Designing a nanobody against Clostridium ribose 5-phosphate isomerase

Target sequence, which may be one domain of the protein: MYNSNKYENIISAICKVKGITKEELYKILKDKDCKYLMFLLLNKNKCLNIDFINRDFSINSKRIVNNNIRKAQEKLLINKEFREIYFGLQDELDKRCDI

Starting binder, a 122-residue nanobody (VHH): QVQLVESGGGLVQAGGSLRLSCAASGRNFSDLSIGWFRQAPGKERDIVAAIFSSGGRTYYADSVKGRFTISRDNAKNTVYLQMNSLKPEDTAVYYCNALYKDLVTGNLRFSWGQGTQVTVSS

Modelled complex:
């Protein structure tokens, strides 16, 4: 059973790093970096629940989710700034979610 | 978990060609996305080309498009960078890099090779 508290922690961490509110994140699907960070972190933490993603972001296709994960992983390889942000968030979440 | 060894560097005249090799071990090679990076003295390590694990898709930096070709040989667990029409500006230490998932932690990680020197004389 996946942990909804971990899902919310990931969303909050992205908001903090990007300097946006949760409402702004939920409304802004065109910010590809936020979307890529979200999918990478949710996937890593086994929090990719299509119902929560549909509720919060109106994305109800596993194909779209998988496509975004692929594109996000490609960006990690080629973009230094993006990968520094991602690995910083991953480290921070590991500290917060170990409980 | 992933070990990378570069080879094929050397001294070459401008206009010449070299082929770099990046041999990977320690993981299922077909699951790796591999990038070639280069670092000139006093500069940061910059992406040159990448070959992704799915679909054989590639990426090239603008400065090398049309001159460099990245490819993979899954039977030899090796990624190649064919460098043609070399310019003095291509002089750098070339590194290969792999993005992989740590099977114990689930974290995405990078593994770097030791680098191979490419020197292009005019």
């Amino acid at each position: 059973m996946y942990n909804s508290n971990k899902y919310e922690n990931i969303i909050s961490a992205i908001c903090k790093v990007k300097g946006i509110t949760k409402e702004e994140l939920y409304k802004i699907l065109k910010d590809k970096d936020c979307k890529y960070l979200m999918f990478l972190l949710l996937n890593k933490n086994k929090c990719l629940n299509i119902d929560f993603i549909n509720r919060d972001f109106s994305i109800n296709s596993k194909r779209i989710v998988n496509n975004n994960i692929r594109k996000a992983q490609e960006k990690l390889l080629i973009n230094k700034e993006f990968r520094e942000i991602y690995f910083g968030l991953q480290d921070e979440l590991d500290k917060r979610c170990d409980i | 978990q992933v070990q990378l060894v570069e080879s094929g560097g050397g001294l070459v005249q401008a206009g010449g060609s070299l082929r770099l090799s990046c041999a990977a071990s320690g993981r299922n090679f077909s699951d790796l996305s591999i990038g070639w990076f280069r670092q000139a003295p006093g500069k940061e390590r910059d992406i040159v080309a990448a070959i992704f694990s799915s679909g054989g898709r590639t990426y090239y930096a603008d400065s090398v498009k049309g001159r460099f070709t990245i490819s993979r040989d899954n039977a030899k667990n090796t990624v190649y960078l064919q460098m043609n029409s070399l310019k003095p500006e291509d002089t750098a230490v070339y590194y290969c890099n792999a993005l992989y998932k740590d099977l114990v932690t689930g974290n995405l990680r990078f593994s770097w090779g030791q680098g191979t020197q490419v020197t292009v004389s005019s």

The site is a helical surface of the target, where hydrophobic L76, L77, I78, Y86 and F87 lie among charged and polar residues such as K44, R70, E74, K80, R83, Q90 and D94. The starting binder meets it with CDR2, CDR3 and part of the framework. Residues are numbered sequentially along each chain, not by an antibody scheme.

Nothing here has been tested at the bench: all structures and effects on binding are computed. Each variant is made by editing the running best, initially the starting binder, and is compared with it.

1. Is F52I likely to make the binder stickier toward the target? Result: No, likely far less sticky. The binder's F52, in CDR2, lies against the target's E74, L77 and I78. With isoleucine, the model cannot settle on a binding arrangement. Both side chains are hydrophobic, so the ring's size or flat shape probably matters.

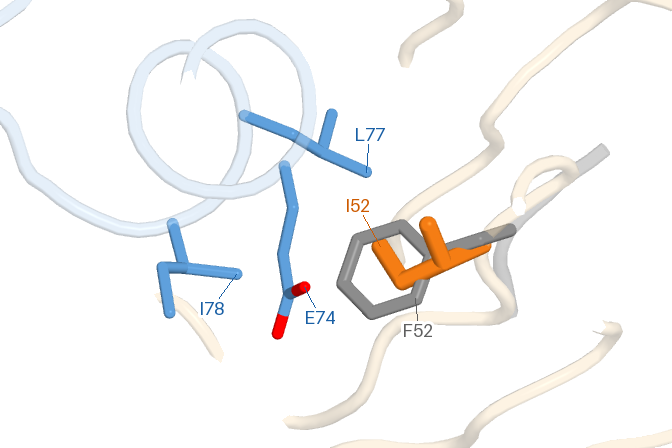
F52I beside the target's E74, L77 and I78, with the old side chain gray, the new one orange and target residues blue. The close-ups each come from a single predicted structure, whose polar contacts are dashed; a bond that most other predictions lack is treated as absent in the text.

2. Does the S54T variant represent a predicted improvement in binding? Result: No, it is neither better nor worse. In CDR2, S54 only grazes the target's R70, and threonine grazes R70 and E74. An extra methyl group at this fringe seems to matter little, and S54 stays.

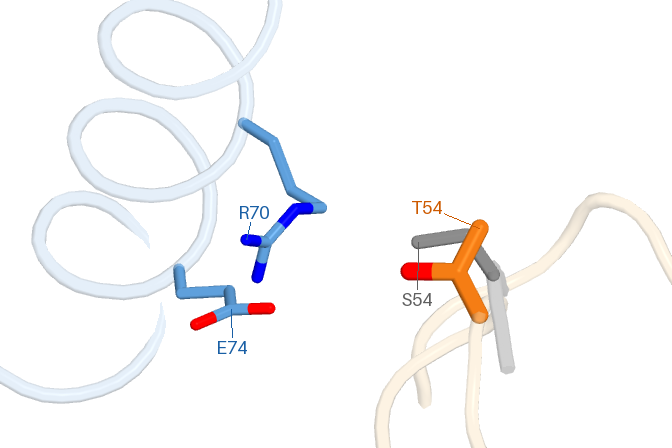
S54T with the target's R70 and E74.

3. After F52H/R57S, does predicted binding go down? Result: Yes, steeply, and the complex can no longer be modelled reliably. Histidine puts a smaller, more polar ring at position 52. Serine removes CDR2's R57, which forms a salt bridge with the target's E74 while resting against the like-charged R70. Either change could be responsible.

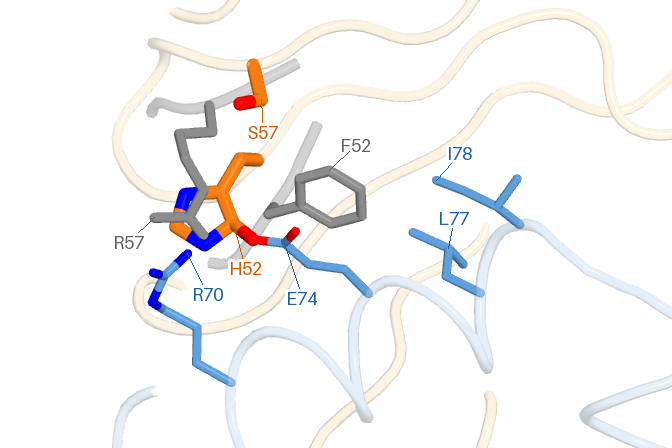
F52H/R57S with the target's R70, E74, L77 and I78.

4. Is the F110N variant predicted to bind worse than the running best? Result: No, it is about equivalent. In CDR3, F110 contacts the target's L77, R83 and F87, whereas asparagine reaches only F87. The binder's A50 also loses L77, but its L108 gains a backbone hydrogen bond to the target's Q90, which may compensate. The ring appears dispensable, though the edit is not kept.

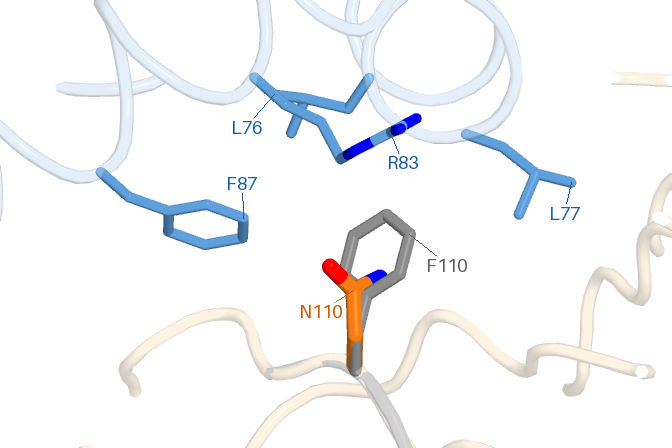
F110N with the target's L76, L77, R83 and F87.

5. Explain what I34L does to predicted binding. Result: It leaves binding essentially unchanged. This CDR1 position has only marginal contact with the target's L77, with either isomer. The hydrogen bond from the binder's L108 backbone to the target's Q90 appears again, without evident benefit. I34 stays.

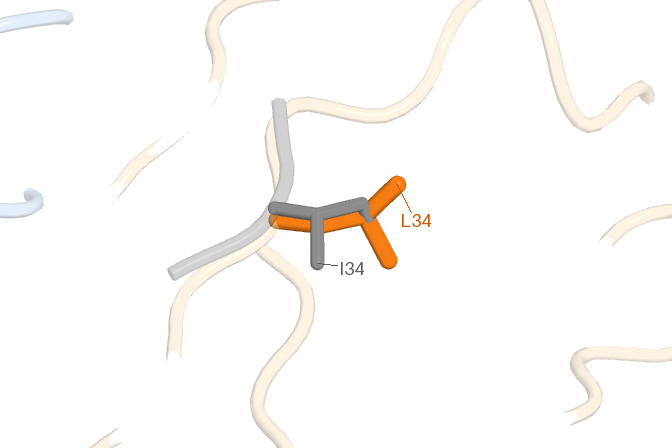
I34L, with no target residue near enough to be drawn.

6. Is F52Q likely to make the binder stickier? Result: No, likely much less sticky. The model finds no convincing placement for the binder. Flexible, polar glutamine is presumably a poor substitute for a ring covering the target's L77, I78 and the side chain of E74.

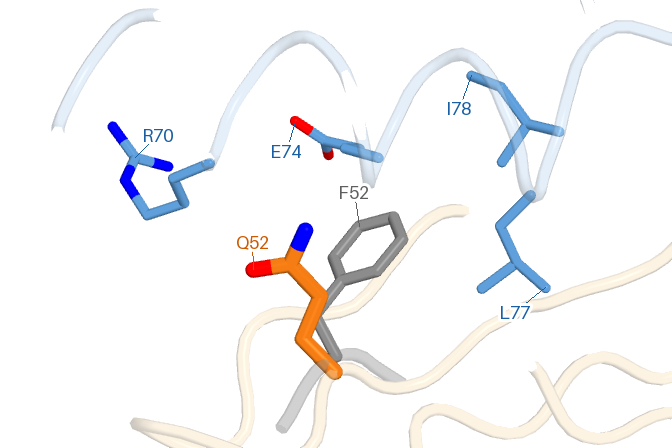
F52Q with the target's R70, E74, L77 and I78.

7. Does N107L/F110S represent an improvement in modelled binding? Result: No, a large regression, with no dependable structure of the complex. In CDR3, N107 hydrogen-bonds to the target's K44 and D94 and leans on Q90, and a leucine side chain cannot make such bonds. Serine also removes most of the bulk at 110. Since F110N is tolerated, suspicion falls on N107L, but neither edit is tested alone.

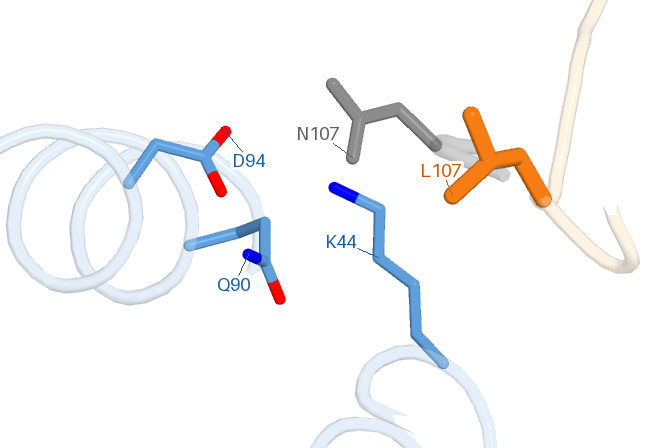
N107L with the target's K44, Q90 and D94.

8. After S33F, is binding expected to go down? Result: No, it stays level. CDR1's S33 just brushes the target's L77, while phenylalanine settles against Q73 and E74. There is room for a ring, but covering polar residues with it apparently earns little. The edit is dropped.

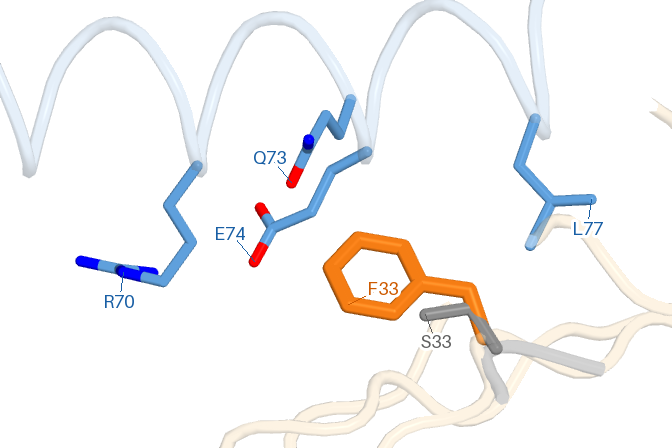
S33F with the target's R70, Q73, E74 and L77.

9. Is the F110M variant predicted to bind worse than the running best? Result: No, it is better, and becomes the running best. Methionine keeps phenylalanine's contacts with the target's L77, R83 and F87. The binder's L108 gains its backbone hydrogen bond to the target's Q90, but that also happens in variants 4 and 5 without benefit. The contacts therefore leave the gain unexplained; a flexible hydrophobic chain may simply fit better than a rigid ring.

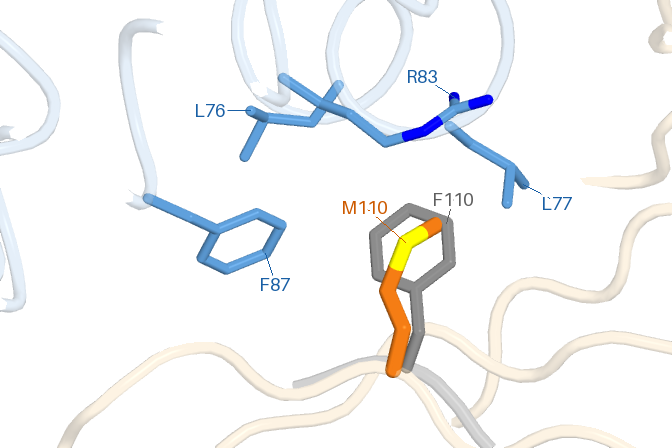
F110M with the target's L76, L77, R83 and F87.

10. Explain what Y59R/R109H does to predicted binding. Result: It impairs binding. CDR2's Y59 rests on the target's I78, which arginine scarcely reaches. CDR3's position 109 only skims the target's F87, before and after. Lost aromatic cover over I78 is the likelier cause, although the edits are not separated.

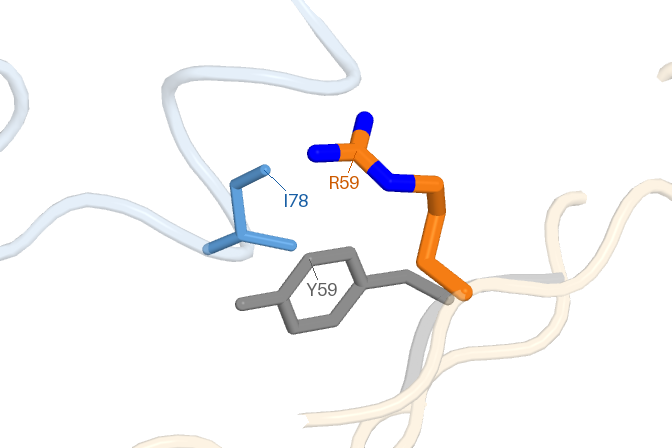
Y59R with the target's I78.

11. Is A50M/S54N likely to make the binder stickier? Result: No, likely far less sticky, and its position on the target becomes uncertain. Both edits are in CDR2. A50 sits directly against the target's L77, where a long methionine may not fit. S54 is peripheral, near the target's R70 and E74, so crowding at 50 is plausible but unproven.

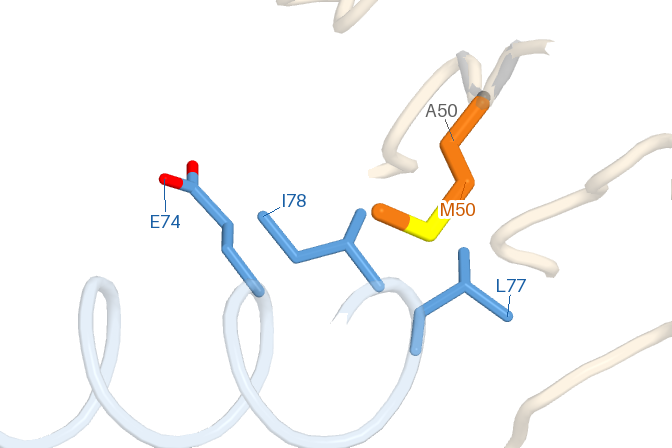
A50M, with the variant laid onto the earlier design's pose, beside the target's E74, L77 and I78.

12. Does S54D/M110F represent a predicted improvement? Result: No, a large regression. Aspartate gains a salt bridge with the target's R70 but also approaches the negative E74. The restored F110 has the same partners as methionine. The binder's L108 picks up the target's L76 while losing F87 and the hydrogen bond to Q90, and framework F37 loses the target's R83. Undoing F110M probably accounts for some of the fall, and charge repulsion may add to it.

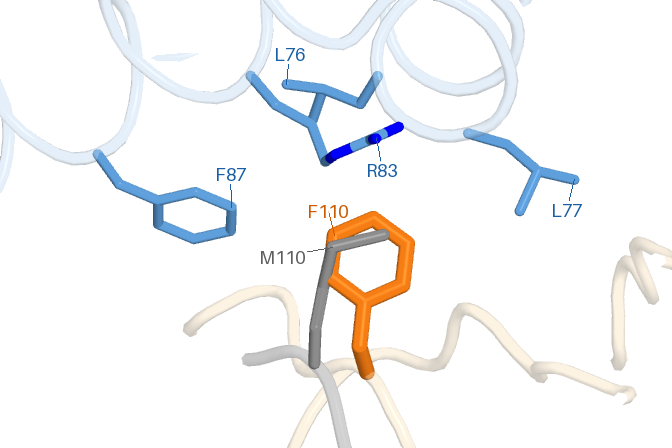
M110F with the target's L76, L77, R83 and F87.

13. After R57K/L108Y, does modelled binding go down? Result: No, it stays about level. Lysine preserves the salt bridge to the target's E74 and remains near R70. In CDR3, L108 contacts the target's Y86 and F87; tyrosine keeps these and the backbone bond to Q90, extends to L40, Q73 and L76, and hydrogen-bonds to N43 and Q73. The binder's L99 also gains the target's L76. The contacts do not explain why this broader interface brings no gain, and neither edit is kept.

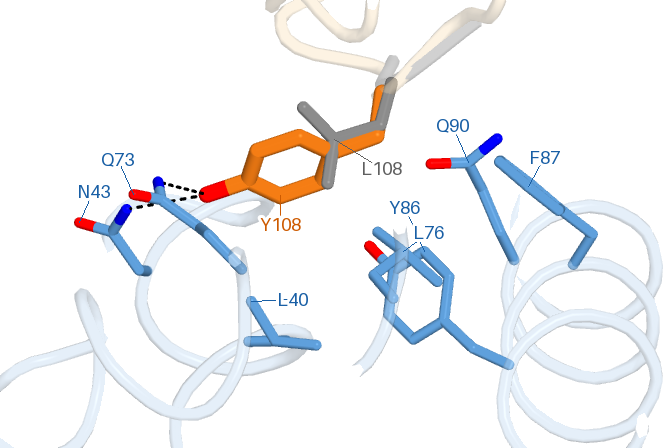
L108Y with the target's L40, N43, Q73, L76, Y86, F87 and Q90.

14. Is R57Q/N107H predicted to bind worse than the running best? Result: Yes, it is worse. Neutral glutamine gives up the salt bridge and hardly meets the target's E74. Histidine keeps the hydrogen bond to the target's K44 and touches D94, but no longer bonds to it. The backbone bond from the binder's L108 to the target's Q90 goes too. Polar pairing weakens in both loops, so either edit may contribute.

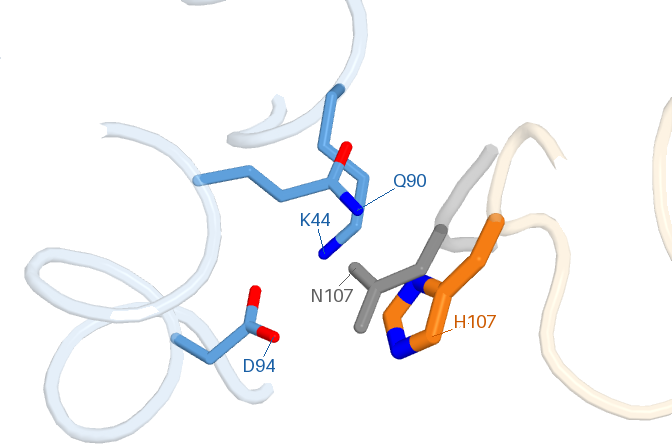
N107H with the target's K44, Q90 and D94.

15. Explain what S33N/N97G does to predicted binding. Result: It enhances binding, and both edits join M110 in the running best. Position 33 in CDR1 and position 97 at the base of CDR3 only brush the target's L77, before and after, with N33 also grazing Q73. The larger changes lie elsewhere: the binder's L99 gains the target's Q73 and L76, while F37 loses R83, A50 loses L77 and L108 loses F87. Glycine may let CDR3 reseat itself, but the credit cannot be divided between the edits.

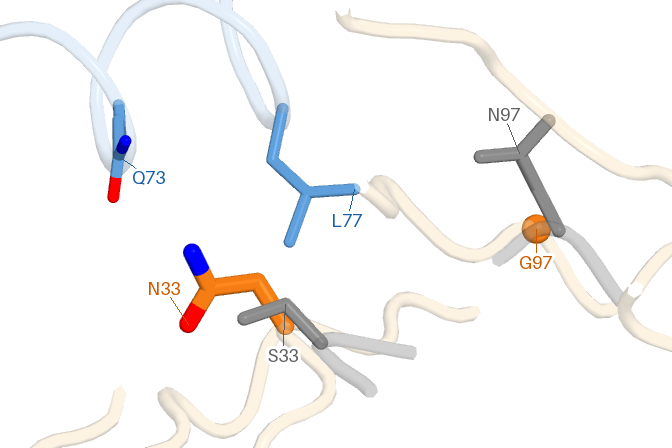
S33N/N97G with the target's Q73 and L77.

16. Is G35T likely to make the binder stickier? Result: No, likely much less sticky. CDR1's G35 is only just within reach of the target's L77, and threonine presses directly against it. The binder's F37 then loses L77, and its R57 stops resting on the target's R70. The added side chain seems to intrude on space that L77 needs.

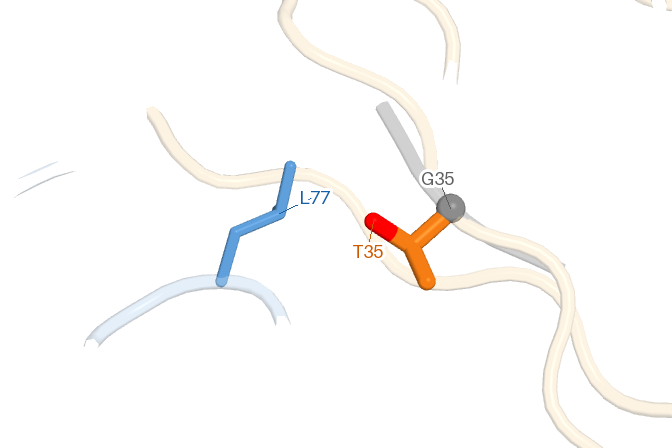
G35T with the target's L77.

17. Does N33Y/F52P represent an improvement in predicted binding? Result: No, a large regression. Tyrosine at 33 lies against the target's E74, but proline at 52 holds no lasting contact with the target, and the binder's R57 slips off the target's R70. Given the tolerated ring in S33F and the earlier results at 52, proline is the likelier cause, though it is not isolated here.

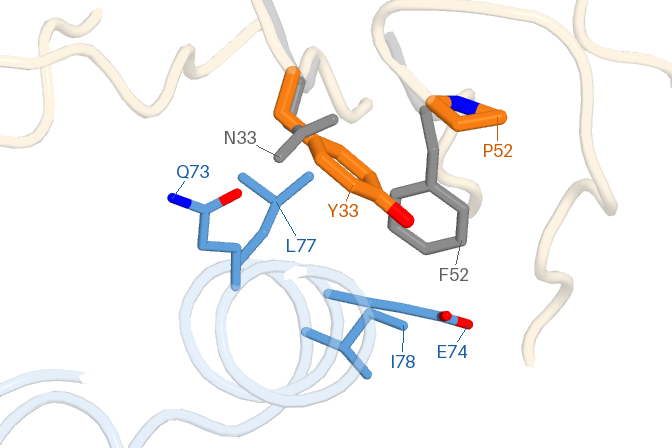
N33Y/F52P with the target's Q73, E74, L77 and I78.

18. After F52L/M110Y, is binding expected to go down? Result: Yes, sharply, leaving no trustworthy model of the complex. Leucine removes the ring over the target's E74, L77 and I78. Tyrosine puts a bulky ring where methionine meets the target's L77, R83 and F87. Both changes run against earlier preferences, and their shares are unknown.

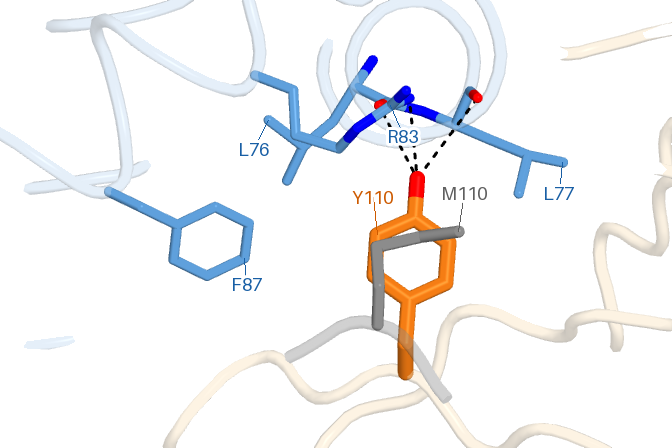
M110Y with the target's L76, L77, R83 and F87.

19. Is F52I, now alongside N33, G97 and M110, predicted to bind worse than the running best? Result: Yes, it is worse, though less drastically than in variant 1. This time the complex can be modelled. Isoleucine retains the target's E74 but loses L77 and I78, and the binder's R57 no longer rests on the target's R70. This supports the inference that phenylalanine's reach matters, and F52 stays.

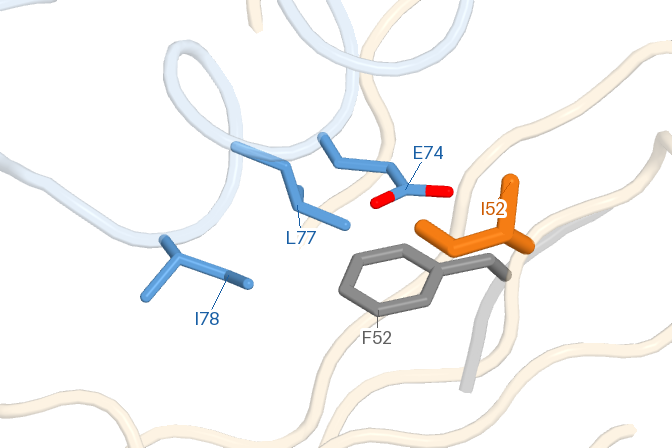
F52I with the target's E74, L77 and I78.

The best design overall is variant 15, carrying S33N/N97G/F110M. It is predicted to bind far better than the starting binder, with moderate confidence in the modelled interface.

Final sequence: QVQLVESGGGLVQAGGSLRLSCAASGRNFSDLNIGWFRQAPGKERDIVAAIFSSGGRTYYADSVKGRFTISRDNAKNTVYLQMNSLKPEDTAVYYCGALYKDLVTGNLRMSWGQGTQVTVSS

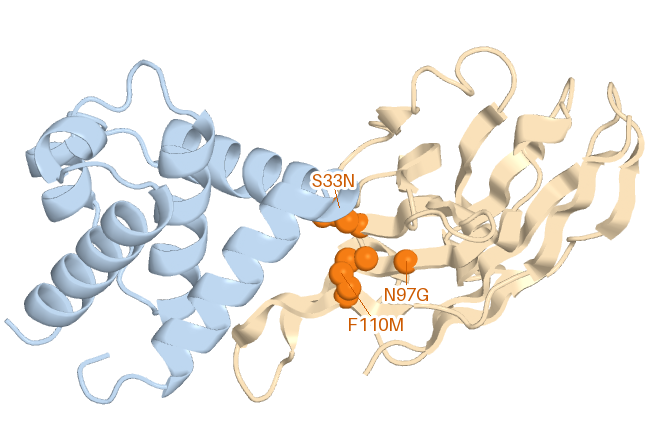
The whole final complex, with the target pale blue, the binder pale orange and side chains that differ from the start as orange spheres.

What does this target want from a binder? The predictions favor close hydrophobic cover of its L77 and I78. The best-supported choice is phenylalanine at binder position 52, since every variant replacing it fares worse. F37, I47 and Y59 complete that cover. In CDR3, methionine is favored at 110 against the target's L77, R83 and F87, with L99 against Q73 and L76, and L108 against Y86.

Around this core, the predictions favor keeping the polar partners, although the evidence comes from paired edits: a positive side chain at 57 for the target's E74, and asparagine at 107 for its K44 and D94. The binder's E44 pairs with the target's K80 but is never varied. N33 and G97 are favored together.

The models argue against adding bulk at 35 and, less certainly, against bulk at 50 or a negative charge at 54. Extra contacts alone are a poor guide, since the variants with F33 and Y108 touch more of the target without any predicted gain in binding.